The target is a thioesterase superfamily protein from Oscillospiraceae, possibly a single domain of it.

Target sequence: MEQENRSYTATEEVTPEKTAKAVGSGELEVYATPAMLALMEQAAAACLAPLLKEGETSVGAQIGSTHLSPSPLGATVRATATLLSFDGRTARFAVTAEDDFGKIGEGEHTRAVVGAQRFLQRMREKKPL

Starting minibinder: SMSFFDFMARLFTGPAKDPDYAKGARDLRRYYRENERSMTSDERRNARNALRWLERKAEEAAQ

The predicted pose of the binder on its target:
Amino acid sequence: MEQENRSYTATEEVTPEKTAKAVGSGELEVYATPAMLALMEQAAAACLAPLLKEGETSVGAQIGSTHLSPSPLGATVRATATLLSFDGRTARFAVTAEDDFGKIGEGEHTRAVVGAQRFLQRMREKKPL
Amino acid sequence: SMSFFDFMARLFTGPAKDPDYAKGARDLRRYYRENERSMTSDERRNARNALRWLERKAEEAAQ
């Protein structure tokens, strides 16, 4: 797959625990903005994974999106991450999300490539207890 | 006056377990008429698709 066409779509249902009410980001029982962002990040991680070397993983460094339209409990949501650039260390994505009524979100996301074992070791050193 | 997001969120979380799909369709049709000029193209598309869905549900409930 050529780099300009690489994308991945992640799908989920709006379950009660994914609502703004449940996550505490709002009072209404609609798909939470943080849940949409998490699905977008999941799509980007999956999109990037085949391009990584042995022992590497990626971590989210930045994500931003506008949540354009709410989705009700029980809706199917799809987030698509499209790789815009990747230099082996930093990957940038366009991210979109949609439900059965249309586009519900759009934005950008950046992931950083790290060595999995080395990254975890550094995290342990930050928290002695 | 009310944003598209807020209107649709209220529509989707409206009262009760016996949803009134026909009322939902009437309310959305009125919102669209009153706010169309200020709505984005994505909002208009979402609204039109939601209206078709509400009208279908209202017809199903009437049979």

All structures and effects on binding described here are a model's predictions, presumably reasonable but never measured.

## Variant 1: F5R

F5R was predicted to weaken binding. In the binder's first helix, F5 had rested against target H67, S69 and P70. Arginine gave no reliable pose, perhaps because a flexible, charged chain replaced a flat, nonpolar ring poorly.

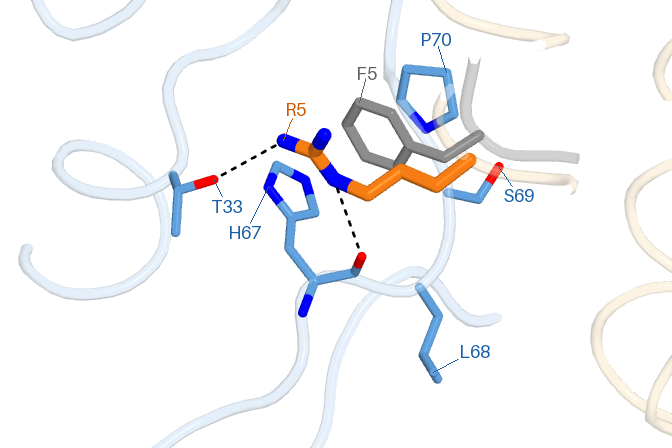
F5R near target H67, S69 and P70, with the old side chain gray, the new one orange and target residues blue. These views use one predicted model apiece and draw its polar contacts as dashes; the description keeps to bonds found in a majority of the models.

## Variant 2: M8W/A9F

M8W/A9F came out far behind in the prediction. Both original helix 1 residues had touched target P70, and the variant could not be placed with confidence. Two large rings may have crowded the proline, though neither could be blamed individually.

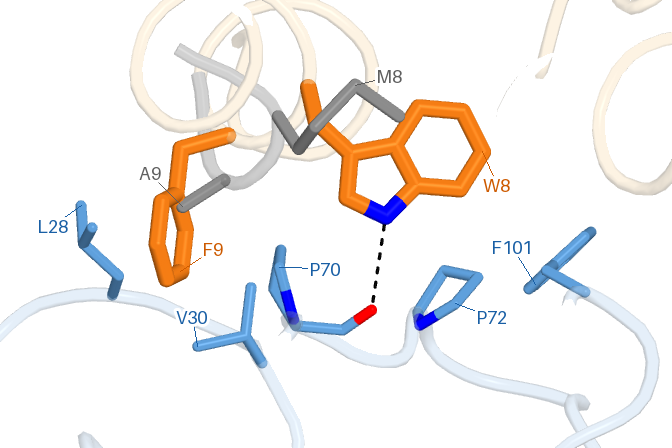
M8W/A9F with target L28, V30 and P70.

## Variant 3: F5Y/F12A

With F5Y/F12A, predicted affinity decreased sharply and the pose became uncertain. Binder F12 had covered target P70, S71, P72 and F101, so alanine probably removed valuable nonpolar packing. The hydroxyl added at position 5 may also have contributed.

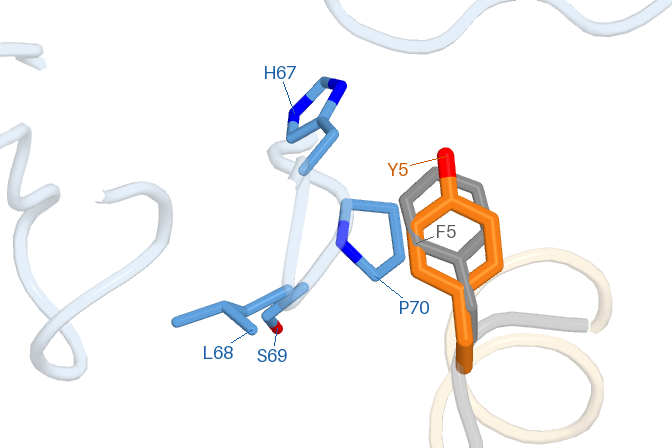
F5Y beside target H67, L68, S69 and P70.

## Variant 4: T13A

T13A was predicted to strengthen binding. In helix 1, threonine had touched target E29, whereas alanine met L28, and binder F5 gained contact with target L68. Removing a side chain branched close to the backbone may have let the helix settle better. This variant became the parent.

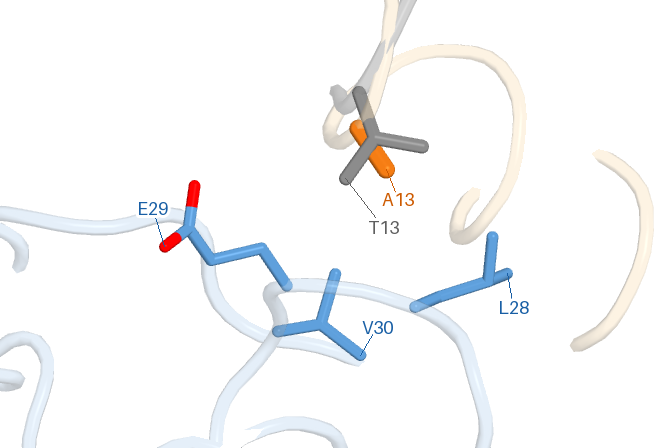
T13A next to target L28, E29 and V30.

## Variant 5: A13I/A50Q

Predicted binding was greatly reduced by A13I/A50Q. The alanines had faced target L28 from helix 1 and target F101 from helix 3, and their replacement left no dependable pose. Isoleucine restored branching and glutamine added polar bulk, either of which could have fitted badly.

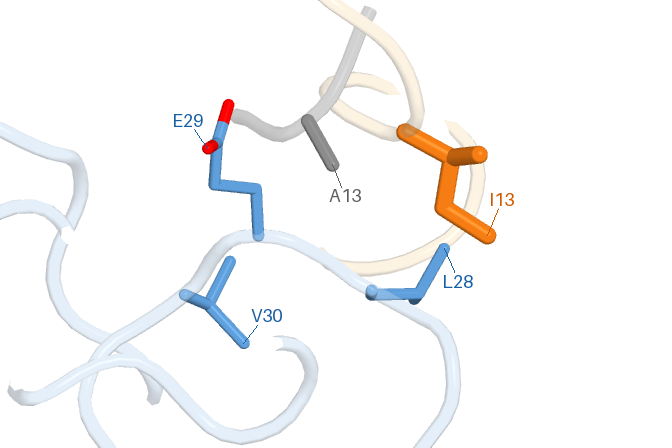
A13I, laid onto the parent's pose, near target L28, E29 and V30.

## Variant 6: F5W/N46Q

F5W/N46Q fell far behind in the prediction, and its placement was uncertain. Binder F5 had lain along target H67 through P70, while N46 in helix 3 had touched target G102 and hydrogen-bonded to S69 and the K103 backbone. Glutamine's extra length might have misaligned those bonds, but the larger ring was also a suspect.

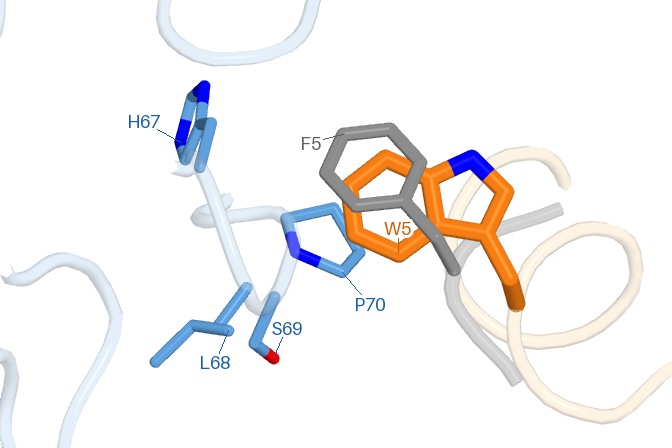
F5W alongside target H67, L68, S69 and P70.

## Variant 7: F12W/R45Y

Predicted affinity increased with F12W/R45Y. Tryptophan kept the contacts with target P70, S71, P72 and F101 and added a hydrogen bond to the P70 backbone, which phenylalanine's ring cannot donate. In helix 3, R45 had only grazed target F101, while tyrosine lay against G102, where the absence of a side chain leaves backbone accessible. Binder A50 loosened its contact with target F101. Either change could have driven the gain, and both entered the parent.

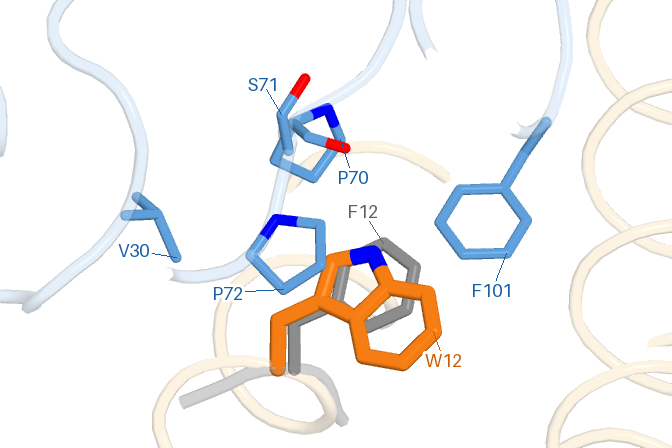
F12W among target V30, P70, S71, P72 and F101.

## Variant 8: F5W

F5W alone was predicted to weaken binding. Tryptophan still packed against target L68, S69 and P70, but traded packing on H67 for a hydrogen bond to its backbone. Phenylalanine's shape apparently mattered more than the extra bond.

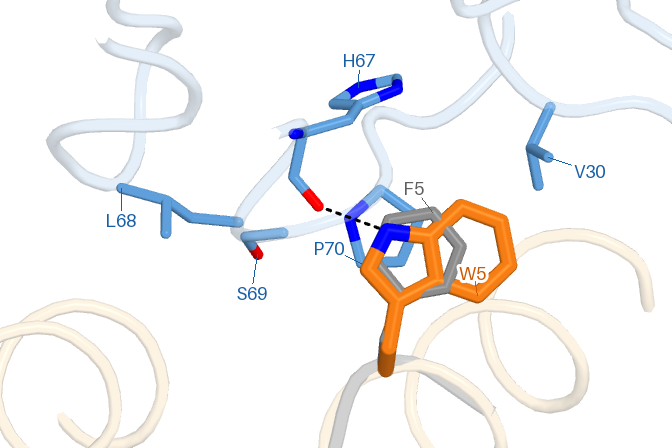
F5W with target V30 and H67 through P70.

## Variant 9: N49R/A50T

N49R/A50T greatly reduced predicted binding. In helix 3, arginine still touched target F101, but its hydrogen bond went to the D100 backbone instead of F101's. Threonine, like alanine, only brushed F101. Binder W12 lost its bond to target P70 and its contact with S71, and binder N46 stopped packing against target G102, suggesting a disturbance across both helices.

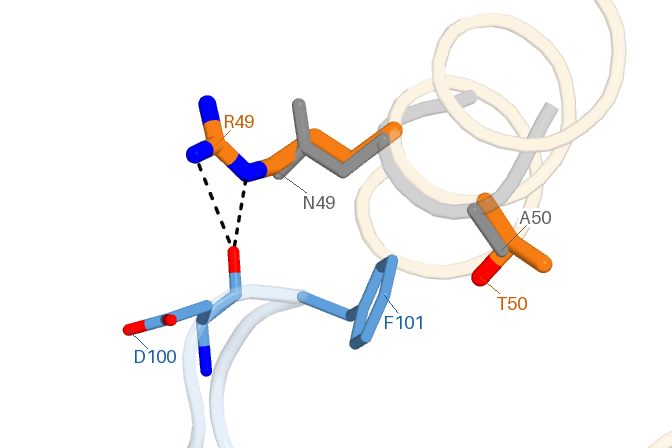
N49R/A50T near target D100 and F101.

## Variant 10: A13D/P19G

A13D/P19G came out far ahead in the prediction. Aspartate kept the contact with target L28 and hydrogen-bonded to the backbone of E29, despite the nearby like charge. Binder K17 formed a salt bridge with E29, possibly offsetting that repulsion. Position 19, in a binder loop, made no lasting target contact before or after, although glycine's flexibility could have helped indirectly. The pair was carried forward with the credit unresolved.

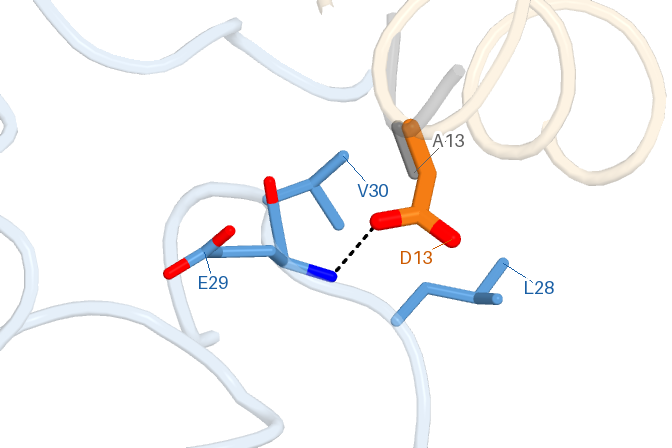
A13D beside target L28, E29 and V30.

## Variant 11: D18G/Y45E

Predicted binding was essentially unchanged by D18G/Y45E, so the parent stayed. Helix 1 position 18 had no stable target contact in either form. Glutamate gave up tyrosine's packing against target G102 and only skimmed F101, suggesting that the ring at 45 was dispensable.

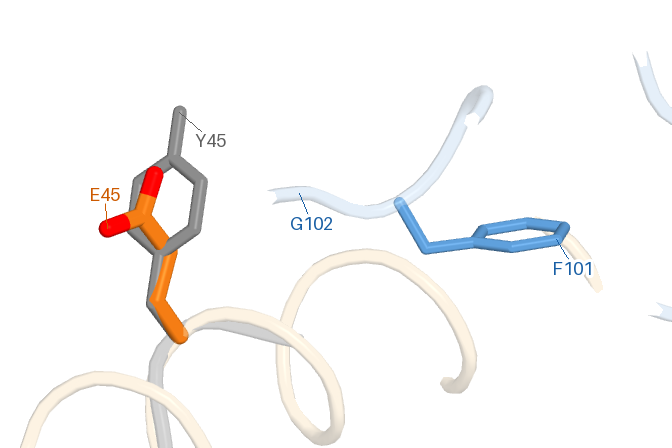
Y45E near target F101 and G102.

## Variant 12: A9F/A50K

Predicted affinity decreased steeply with A9F/A50K. Binder A9 had nestled against target V30 and P70, and A50 had been touching F101 again in this parent. No trustworthy pose emerged. As in variant 2, phenylalanine at 9 may have been too large, but the long, charged lysine clouded that reading.

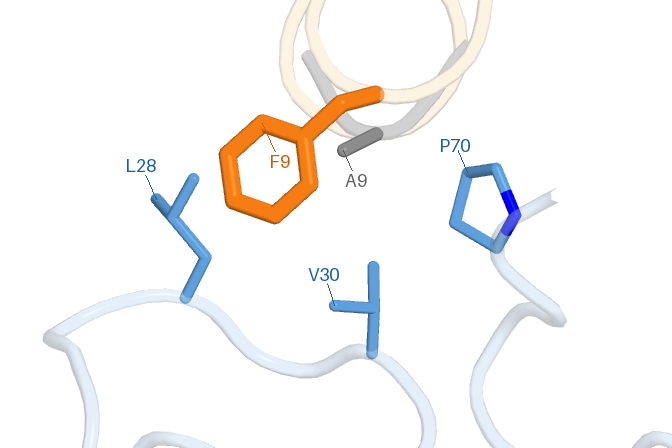
A9F facing target L28, V30 and P70.

## Variant 13: A9V

A9V came out behind in the prediction. Valine retained target V30 and P70 and also reached L28. More contact was evidently no guarantee of a better fit, and the added bulk may have strained a close approach.

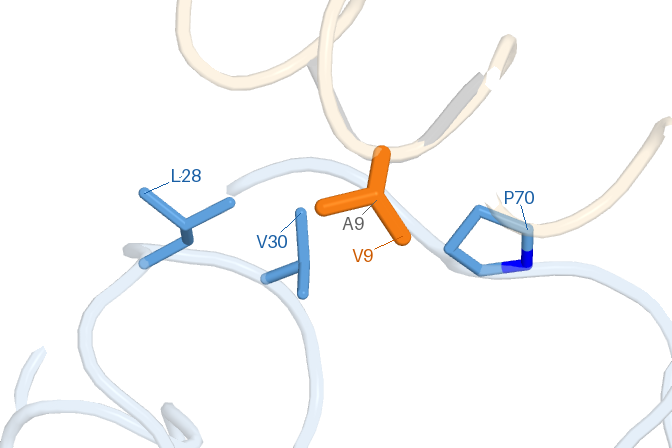
A9V with target L28, V30 and P70.

## Variant 14: A9S/D42S

A9S/D42S left predicted affinity about level and was not kept. Serine at 9 preserved the contacts with target V30 and P70, consistent with size mattering more than polarity there. In helix 3, D42S gave up a salt bridge and most contact with target K103. Binder N46 lost the bond it had been making to the target G102 backbone, while binder F4 gained packing against target S69. The salt bridge seemed nonessential, unless gains masked its loss.

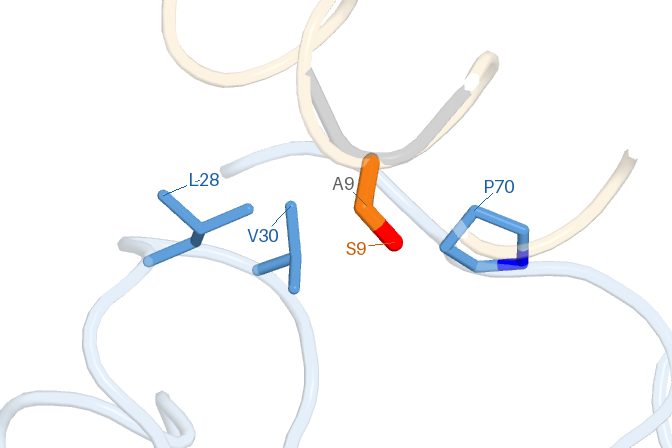
A9S next to target L28, V30 and P70.

## Variant 15: F4M/N49S

F4M/N49S made little difference to predicted binding and was not adopted. In helix 1, F4 had only brushed target L68 and S69, and methionine made no consistent contact. Serine at 49 kept both the packing and the backbone hydrogen bond with target F101, so another short polar residue seemed adequate. Binder N46 again lost its bond to target G102.

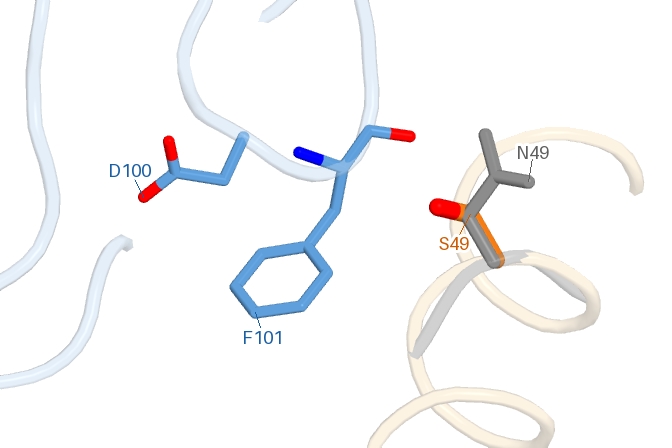
N49S beside target D100 and F101.

## Variant 16: N46R

N46R was predicted to weaken binding. Asparagine had touched target G102 and hydrogen-bonded to the backbones of G102 and K103. Arginine instead packed against target S69 and F101, bonded to the P70 backbone and formed a salt bridge with D99. Binder K17 gained packing on target E29 and L73, but binder A9, D42 and Y45 lost theirs on V30, K103 and G102, respectively. The new contacts apparently could not replace the close fit of the shorter side chain.

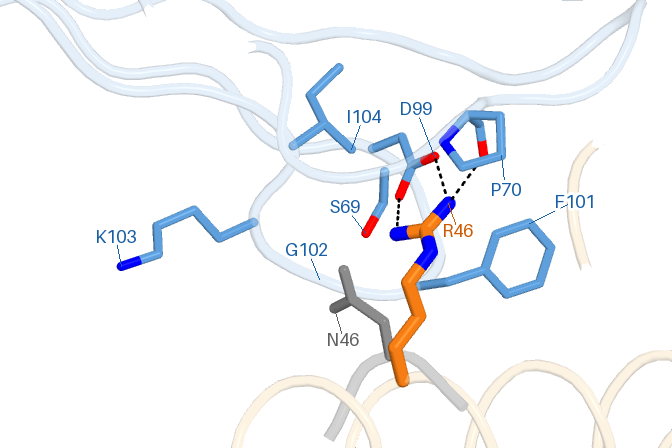
N46R among target S69, P70, D99, F101, G102 and K103.

## Variant 17: A9M

Predicted affinity decreased with A9M. Like valine, methionine added target L28 to the contacts with V30 and P70. Since it is flexible and unbranched, size was the likelier shared problem.

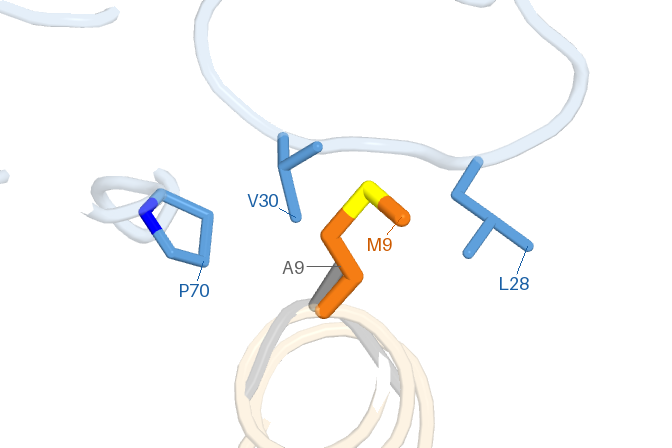
A9M near target L28, V30 and P70.

## Variant 18: W12Y/S41D

W12Y/S41D came out roughly even in the prediction, leaving the parent in place. Tyrosine lost the hydrogen bond to target P70 but covered P70, S71, P72 and F101, and binder K17 gained packing against target E29. Position 41 in helix 3 made no sustained target contact either way. Aromatic coverage at 12 therefore seemed more important than the bond.

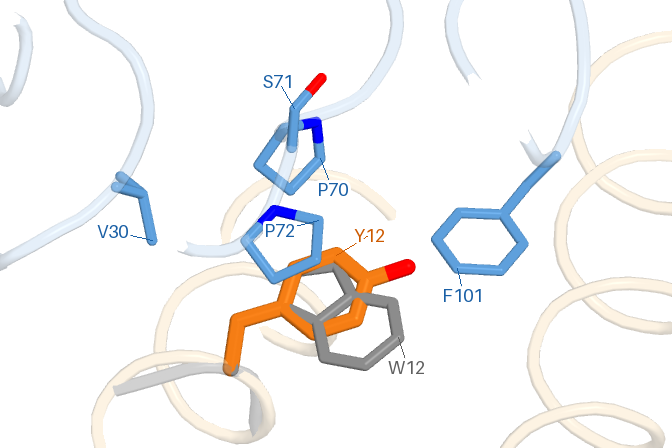
W12Y with target V30, P70, S71, P72 and F101.

## What the predictions favor

The best design was variant 10, carrying F12W/T13D/P19G/R45Y relative to the start. It came out far ahead of the starting design, with a confidently predicted interface.

Final sequence: SMSFFDFMARLWDGPAKDGDYAKGARDLRRYYRENERSMTSDERYNARNALRWLERKAEEAAQ

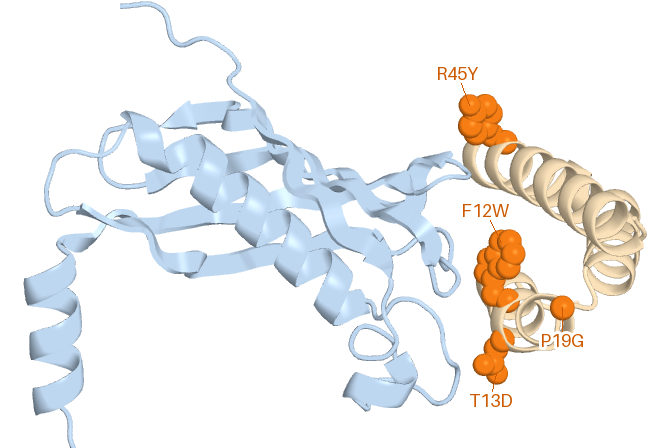
The final complex, with the target pale blue, the binder pale orange and side chains that differ from the start as orange spheres.

On helix 1, the predictions favor nonpolar packing around target P70: phenylalanine at 5, the retained M8, a small alanine or serine at 9, and an aromatic ring at 12 that also reaches target P72 and F101. They favor aspartate at 13, bonded to the target E29 backbone with binder K17 pairing with E29's charge, although aspartate was only tested alongside P19G.

On helix 3, they favor short polar side chains that meet the target backbone: asparagine at 46 for G102 and K103, and asparagine or serine at 49 for F101. Binder A50 and the unvaried W53 complete the packing on F101, while positions 42 and 45 appear more forgiving.

The predictions argue against arginine or tryptophan at 5, bulk at 9 and arginine at 46. On evidence from paired changes only, they also discourage alanine at 12, isoleucine at 13, arginine at 49 and anything larger than alanine at 50.